The target is a cystatin domain-containing protein from Hyloidea, and the sequence used may cover only one domain.

Target sequence: MKLFVLFFTLITFCYCAVEEELIVPEVAHITGGWKALPLNSRKVINMVMLLQNTYNKNSNSLYWSKFTKVEEASVQVTNGISYRFTVIVEPTGCLKEEDFKNCKTPGFDDIPVEKCHYVLREMAPKFKPVIIGKACEQM

Starting binder, a helical 76-residue minibinder: SDEIEFMFALMEADADSPPGSLINLLRSYIKASREDGDDDEADEFAAQLRFYQSLLRKHGGDRSAAAREARRRYGQ

Co-folded model of the target and the binder:
Amino acid sequence: MKLFVLFFTLITFCYCAVEEELIVPEVAHITGGWKALPLNSRKVINMVMLLQNTYNKNSNSLYWSKFTKVEEASVQVTNGISYRFTVIVEPTGCLKEEDFKNCKTPGFDDIPVEKCHYVLREMAPKFKPVIIGKACEQM
Amino acid sequence: SDEIEFMFALMEADADSPPGSLINLLRSYIKASREDGDDDEADEFAAQLRFYQSLLRKHGGDRSAAAREARRRYGQ
């Protein structure tokens, strides 16, 4: 079943890349409406891959980072679909000129692993999910 | 199977949403898909809507009960 195949009719990435406030206070008071998604599902894997690609594209690092674990994935239905992901981001020692798929070199010891929290919103109709919240913390 | 699990998660989440949220969402996706000429995609969303509505009718509009039955039928 092709679930939620969305066309990209309008642009593109609208990010406030510099400072992202946690939206935890506004989202936390509606936690009862969130339902866990299977972490090994195709939907979760595909959306996490999108987030990983966006993370690396927006990063000023010369090196790839890998999303090595999904700790949480959940969905909420309103007048659209909201998604929440918690991922572990590990730096690599592979330059972005190298093939991401074949990167096996561990990152430098002084670059920390991060835990990143993402909130995305998919507005009906014809809109791809938009990242509306991102918060990363060093581990 | 993953796509069906996602539909079940949406139904379960819908039980805590304002009434009609998932139904309206699916109707919007059907309309958008038909306007784009993707009738196969629209038919898939329409089938999901019919499935959900049939379970709601069976359970008198009880969204939690409909979601539990959907998962019970398929989880076997």

The site combines a nonpolar patch (target L37, V75, V77, I81 and Y83) with a basic rim (target K35, R42 and K43) and the segment from target E122 to F127. The binder approaches it mainly through helices 1 and 2. All structures and effects on binding described here are inferred by computation, not measured. Each design is built on and compared with the reference, the best design so far, and its mutations are carried forward only where stated.

## Design 1

D2H/S28M/A32M is predicted to weaken binding greatly. In the starting design, binder D2 on helix 1 hydrogen-bonds to the target R42 backbone, while on helix 2 A32 rests against target P125 and S28 has no stable partner. The mutant cannot be placed reliably, so the responsible mutation is unclear.

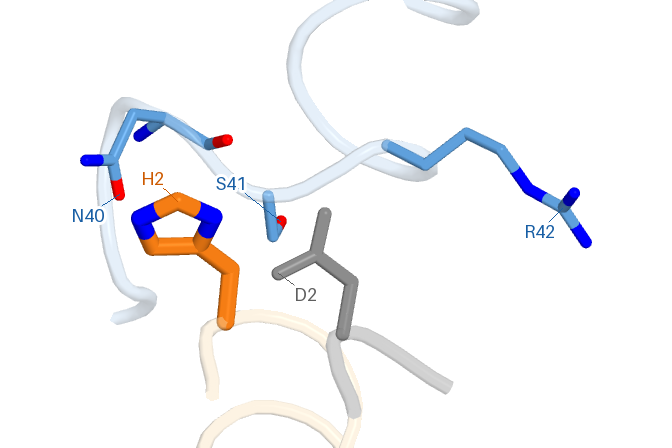
D2H near target N40, S41 and R42, with the old side chain gray, the new one orange and target residues blue. Dashes in these pictures mark polar contacts in a single prediction; a bond that most other predictions lack is treated as absent in the text.

## Design 2

With L25F, predicted affinity increases markedly, and this design becomes the reference. On binder helix 2, leucine contacts target G80 and I81; phenylalanine keeps both and also reaches target E122 and F127. The larger aromatic ring probably bridges these parts of the site better. The pose shifts too, and binder D2 leaves target R42 for P38 and N40.

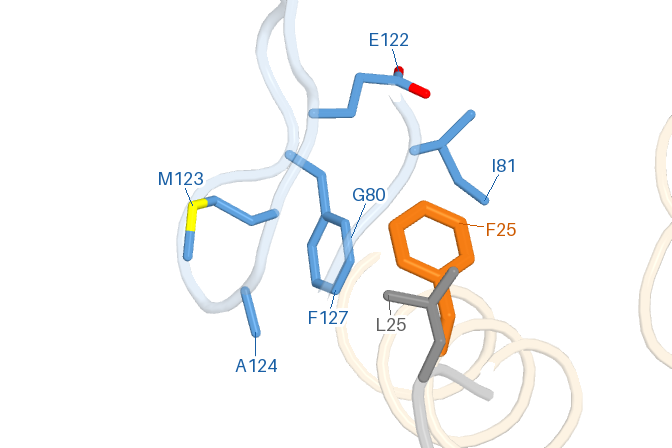
L25F with target G80, I81, E122 and F127.

## Design 3

The modelled interface deteriorates sharply with E3L/E5H/E12Q, all on helix 1. Binder E3 forms a salt bridge and a backbone hydrogen bond with target R42, whereas leucine makes no lasting contact. Binder H5 only grazes target P38, although Q12 still meets target K35. Removing acids beside the basic rim plausibly contributes, but no mutation is isolated.

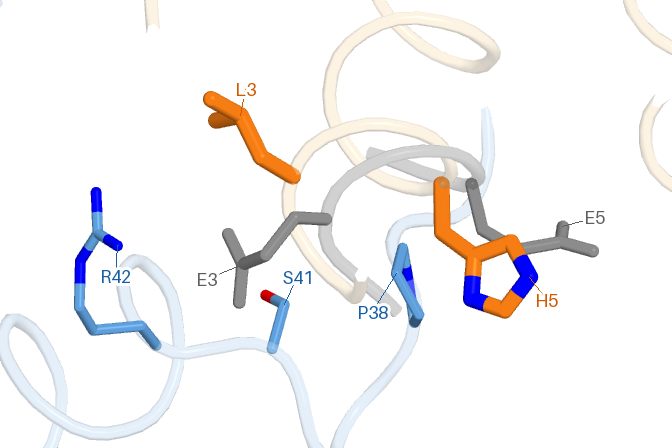
E3L/E5H beside target P38, S41 and R42.

## Design 4

S17Q/F25L is predicted to be very harmful, and no dependable pose emerges. Binder loop residue S17 hydrogen-bonds to the target V77 backbone in the reference. Reverting F25 presumably forfeits the gain of design 2, while the share due to glutamine is unknown.

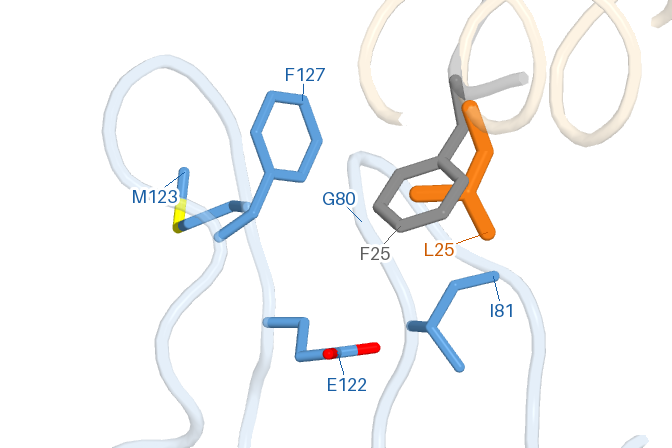
F25L laid onto the reference pose, with target G80, I81, E122 and F127.

## Design 5

Predicted affinity decreases steeply with A13L/F45D. In the reference, binder A13 lies against target Q76 and V77, and F45 on helix 3 brushes target R42 and K43. Leucine may be too large for the space beside the target strand, but the mutant's placement is too uncertain to confirm this.

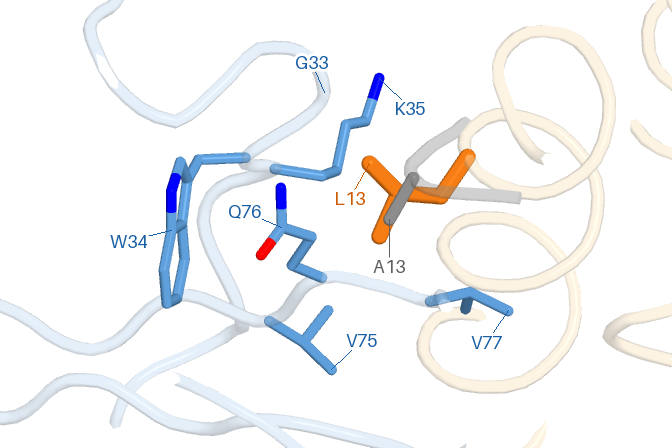
A13L among target K35, V75, Q76 and V77.

## Design 6

D2P/E5D/F8I is predicted to strengthen binding, and all three mutations enter the reference. Binder P2 retains target N40 and S41 but not P38, D5 stays against target P38, and position 8 remains outside the interface. Binder F6 gains target V44. Proline often suits the start of a helix and may help seat helix 1, though the individual effects are unresolved.

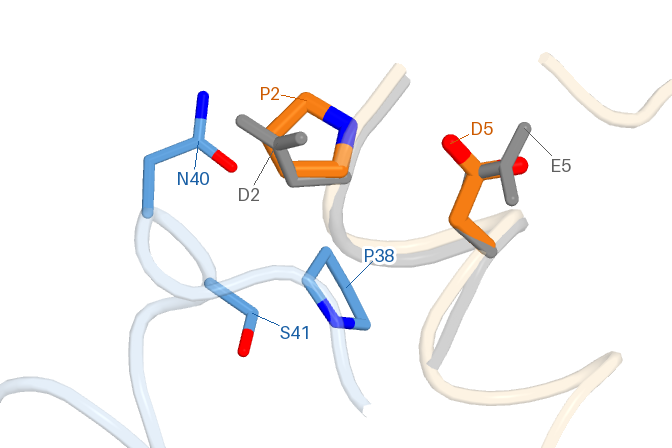
D2P/E5D near target P38, N40 and S41.

## Design 7

D5W/F6Y/D14V is predicted to weaken binding severely, leaving the binder without a well-defined position. Binder F6 normally nestles among target L37, P38, S41, K43, V44 and Y83, where an added hydroxyl may be hard to accommodate. Tryptophan beside target P38, or valine near target V77, could also contribute.

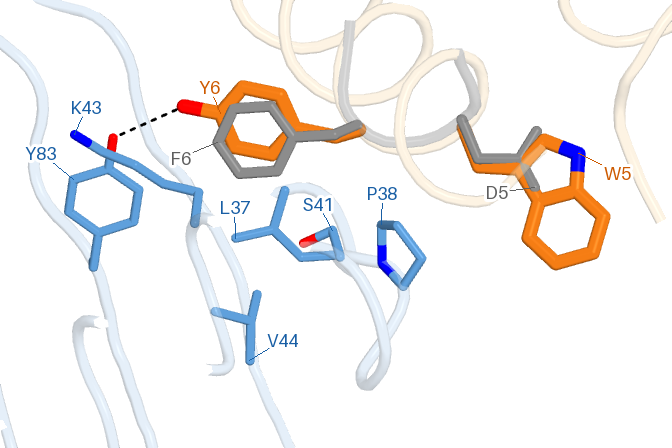
F6Y/D5W with target L37, P38, K43, V44 and Y83.

## Design 8

With L10A/E12D/D14P, the modelled interface deteriorates greatly and the pose becomes unreliable. Binder L10 covers target V75 and I81 in the reference, and E12 lies along target K35. Shorter side chains may fall short of these partners, and proline this late in helix 1 may distort it.

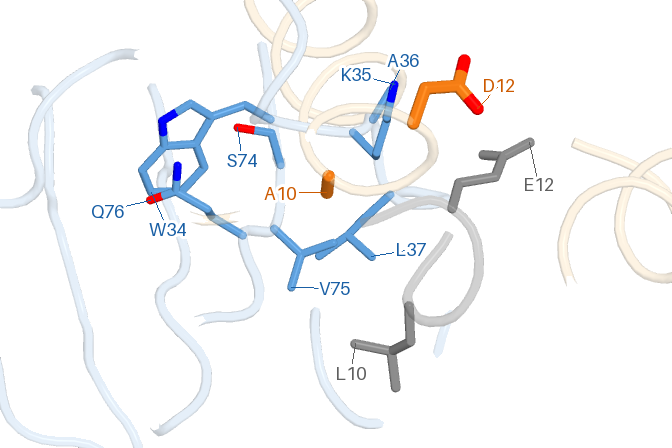
L10A/E12D laid onto the reference pose, near target K35, L37 and V75.

## Design 9

E12P/E44D is predicted to be highly harmful and yields no trustworthy complex. Proline probably disrupts binder helix 1 where it meets target K35. On helix 3, aspartate keeps the charge of binder E44 but may be too short for its salt bridge to target R42.

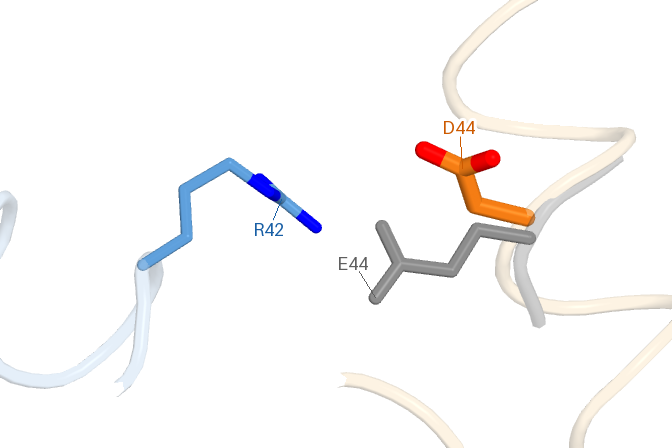
E44D laid onto the reference pose, beside target R42.

## Design 10

A large decrease in predicted affinity follows E12N/Y29A. Binder Y29 on helix 2 hydrogen-bonds to target K43 and leans on target F127, roles alanine is unlikely to fill. Asparagine also removes a negative charge beside target K35. Either loss could matter, and the mutant's pose is uncertain.

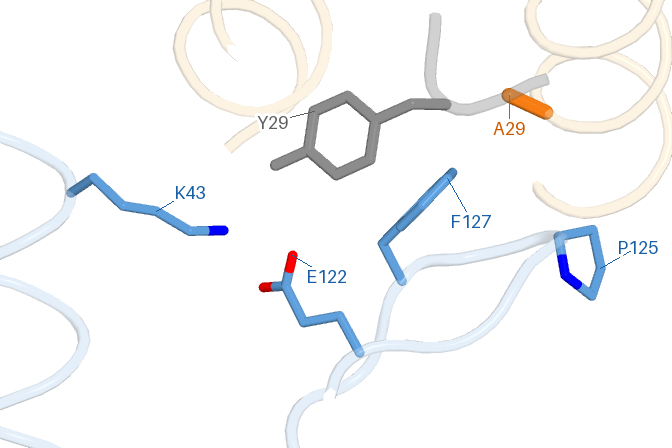
Y29A with target K43, E122, P125 and F127.

## Design 11

S17A/Y29K is predicted to be harmless but no better, so the reference stands. Binder A17 still touches target V77 but loses the hydrogen bond. Binder K29 exchanges the bond to target K43 for a salt bridge to target E122 and a bond to the target F127 backbone. Gains and losses may roughly cancel.

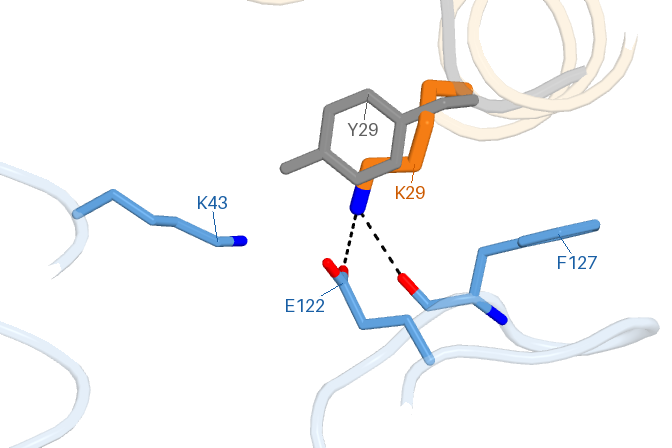
Y29K near target K43, E122 and F127.

## Design 12

The modelled interface deteriorates severely with E3Q/L10Y/F25R, and no pose is well supported. The binder loses an acid beside target R42, while both of its nonpolar residues covering target I81 acquire polar groups. Burying these groups would probably be costly, particularly the charge of arginine.

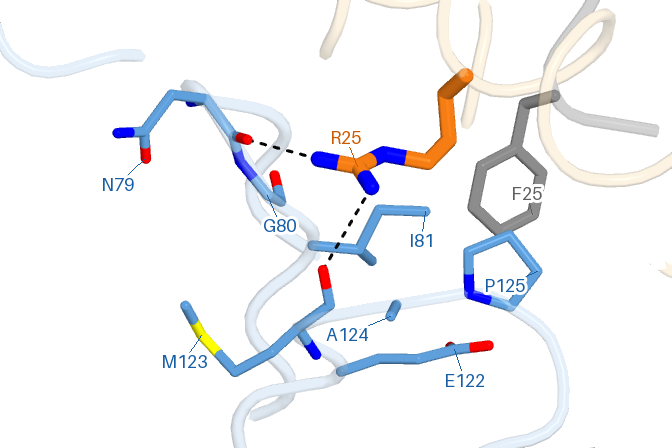
F25R among target G80, I81, E122 and P125.

## Design 13

Predicted affinity is essentially unchanged by F51L/R63Q, and neither mutation is kept. These binder positions, on helices 3 and 4, make no persistent target contact before or after, which fits the neutral result.

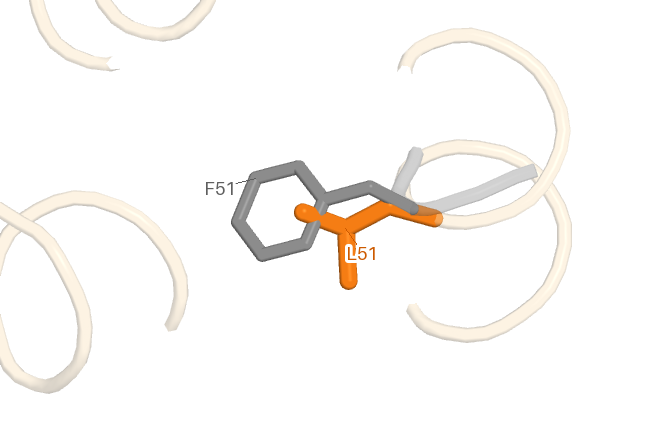
F51L, with no target residue close enough to be drawn.

## Design 14

A9M is predicted to weaken binding substantially. Binder A9 on helix 1 only skims target K35, A36, L37 and V75. Methionine makes fuller contact with target A36, L37 and P38, but binder A13 loses target Q76 and binder F45 loses target K43. The added bulk may push the binder out of its preferred seating, so more local contact need not mean a better interface.

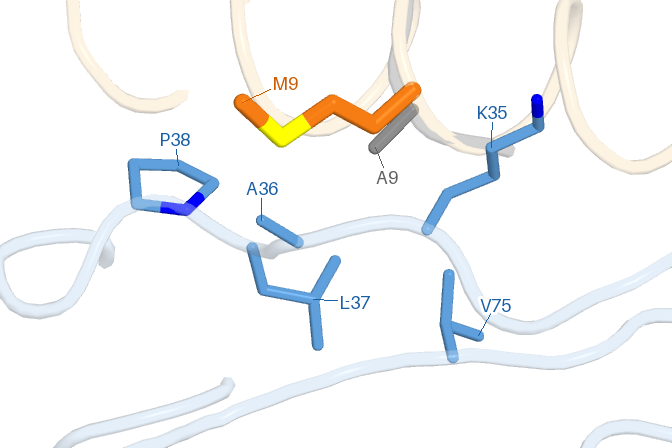
A9M beside target K35, A36, L37, P38 and V75.

## Design 15

P2F/E3S/E44W is predicted to be strongly harmful. None of the new side chains engages the target steadily, so their predecessors' contacts with target N40, S41 and R42 disappear, including the salt bridge from binder E44. Binder F6 also loses target P38, S41 and V44, suggesting that the start of helix 1 lifts away.

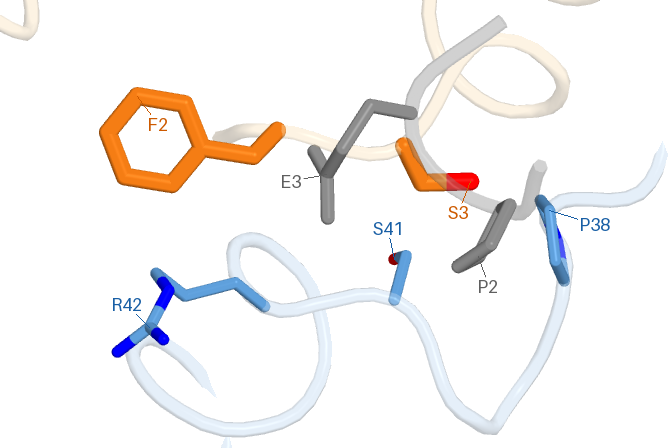
P2F/E3S near target P38, S41 and R42, with the old binder laid onto the new pose.

## Design 16

The modelled interface improves with Y29K/F45A, and both mutations are retained. Binder K29 forms a salt bridge with target E122 and contacts F127, despite the nearby positive charge of target K43. Binder A45 no longer reaches target K43, D16 gains a salt bridge to target K35, and E41 loses one to target R42. Since Y29K also appears in the neutral design 11, the difference may reflect keeping S17, trimming F45, or both.

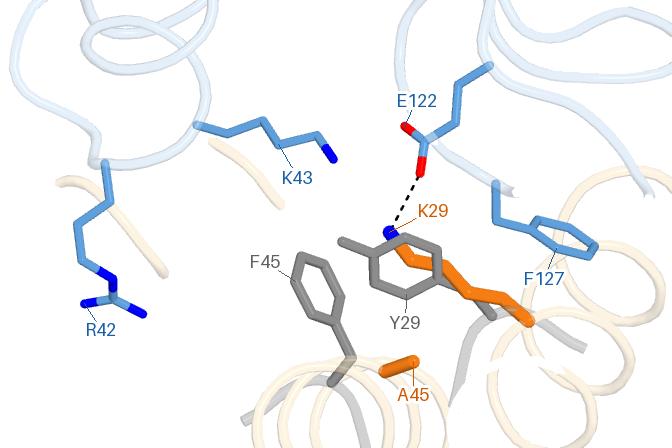
Y29K/F45A with target R42, K43, E122 and F127.

## Final design and target preferences

Design 16 is the best overall. It carries D2P/E5D/F8I/L25F/Y29K/F45A and is predicted to bind far more strongly than the start, with a confidently modelled interface.

Final sequence: SPEIDFMIALMEADADSPPGSLINFLRSKIKASREDGDDDEADEAAAQLRFYQSLLRKHGGDRSAAAREARRRYGQ

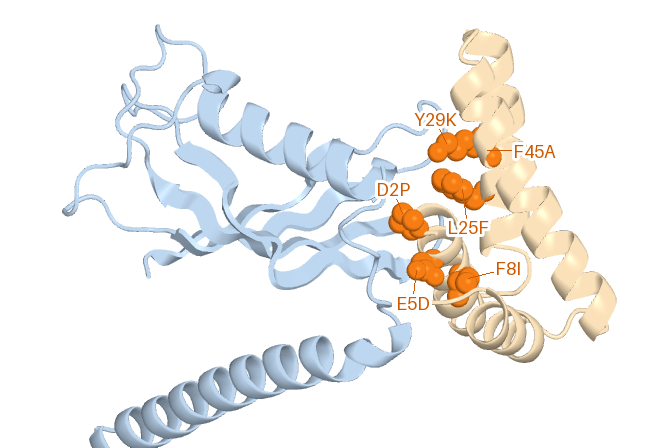
The final complex, with the target pale blue, the binder pale orange and side chains that differ from the start as orange spheres.

The predictions favor a nonpolar core: binder F6 among target L37, V44 and Y83, L10 over target V75 and I81, and F25 spanning target I81 and F127. Phenylalanine at 25 is the only individually isolated gain. Small side chains are favored at binder position 9 and probably at 13, where helix 1 runs close to the target.

Around this core, the models favor complementary charges: binder E3 and E44 toward target R42, binder E12 and D16 toward target K35, and binder K29 toward target E122, although tyrosine also serves at 29. Proline is accommodated at binder position 2, and S17 supplies a hydrogen bond to the target V77 backbone.

The predictions disfavor bulk at binder position 9. On the weaker evidence of combined mutations, they also disfavor polar groups in the core, proline within helix 1 at 12 or 14, and removal of the acids facing the target's basic rim.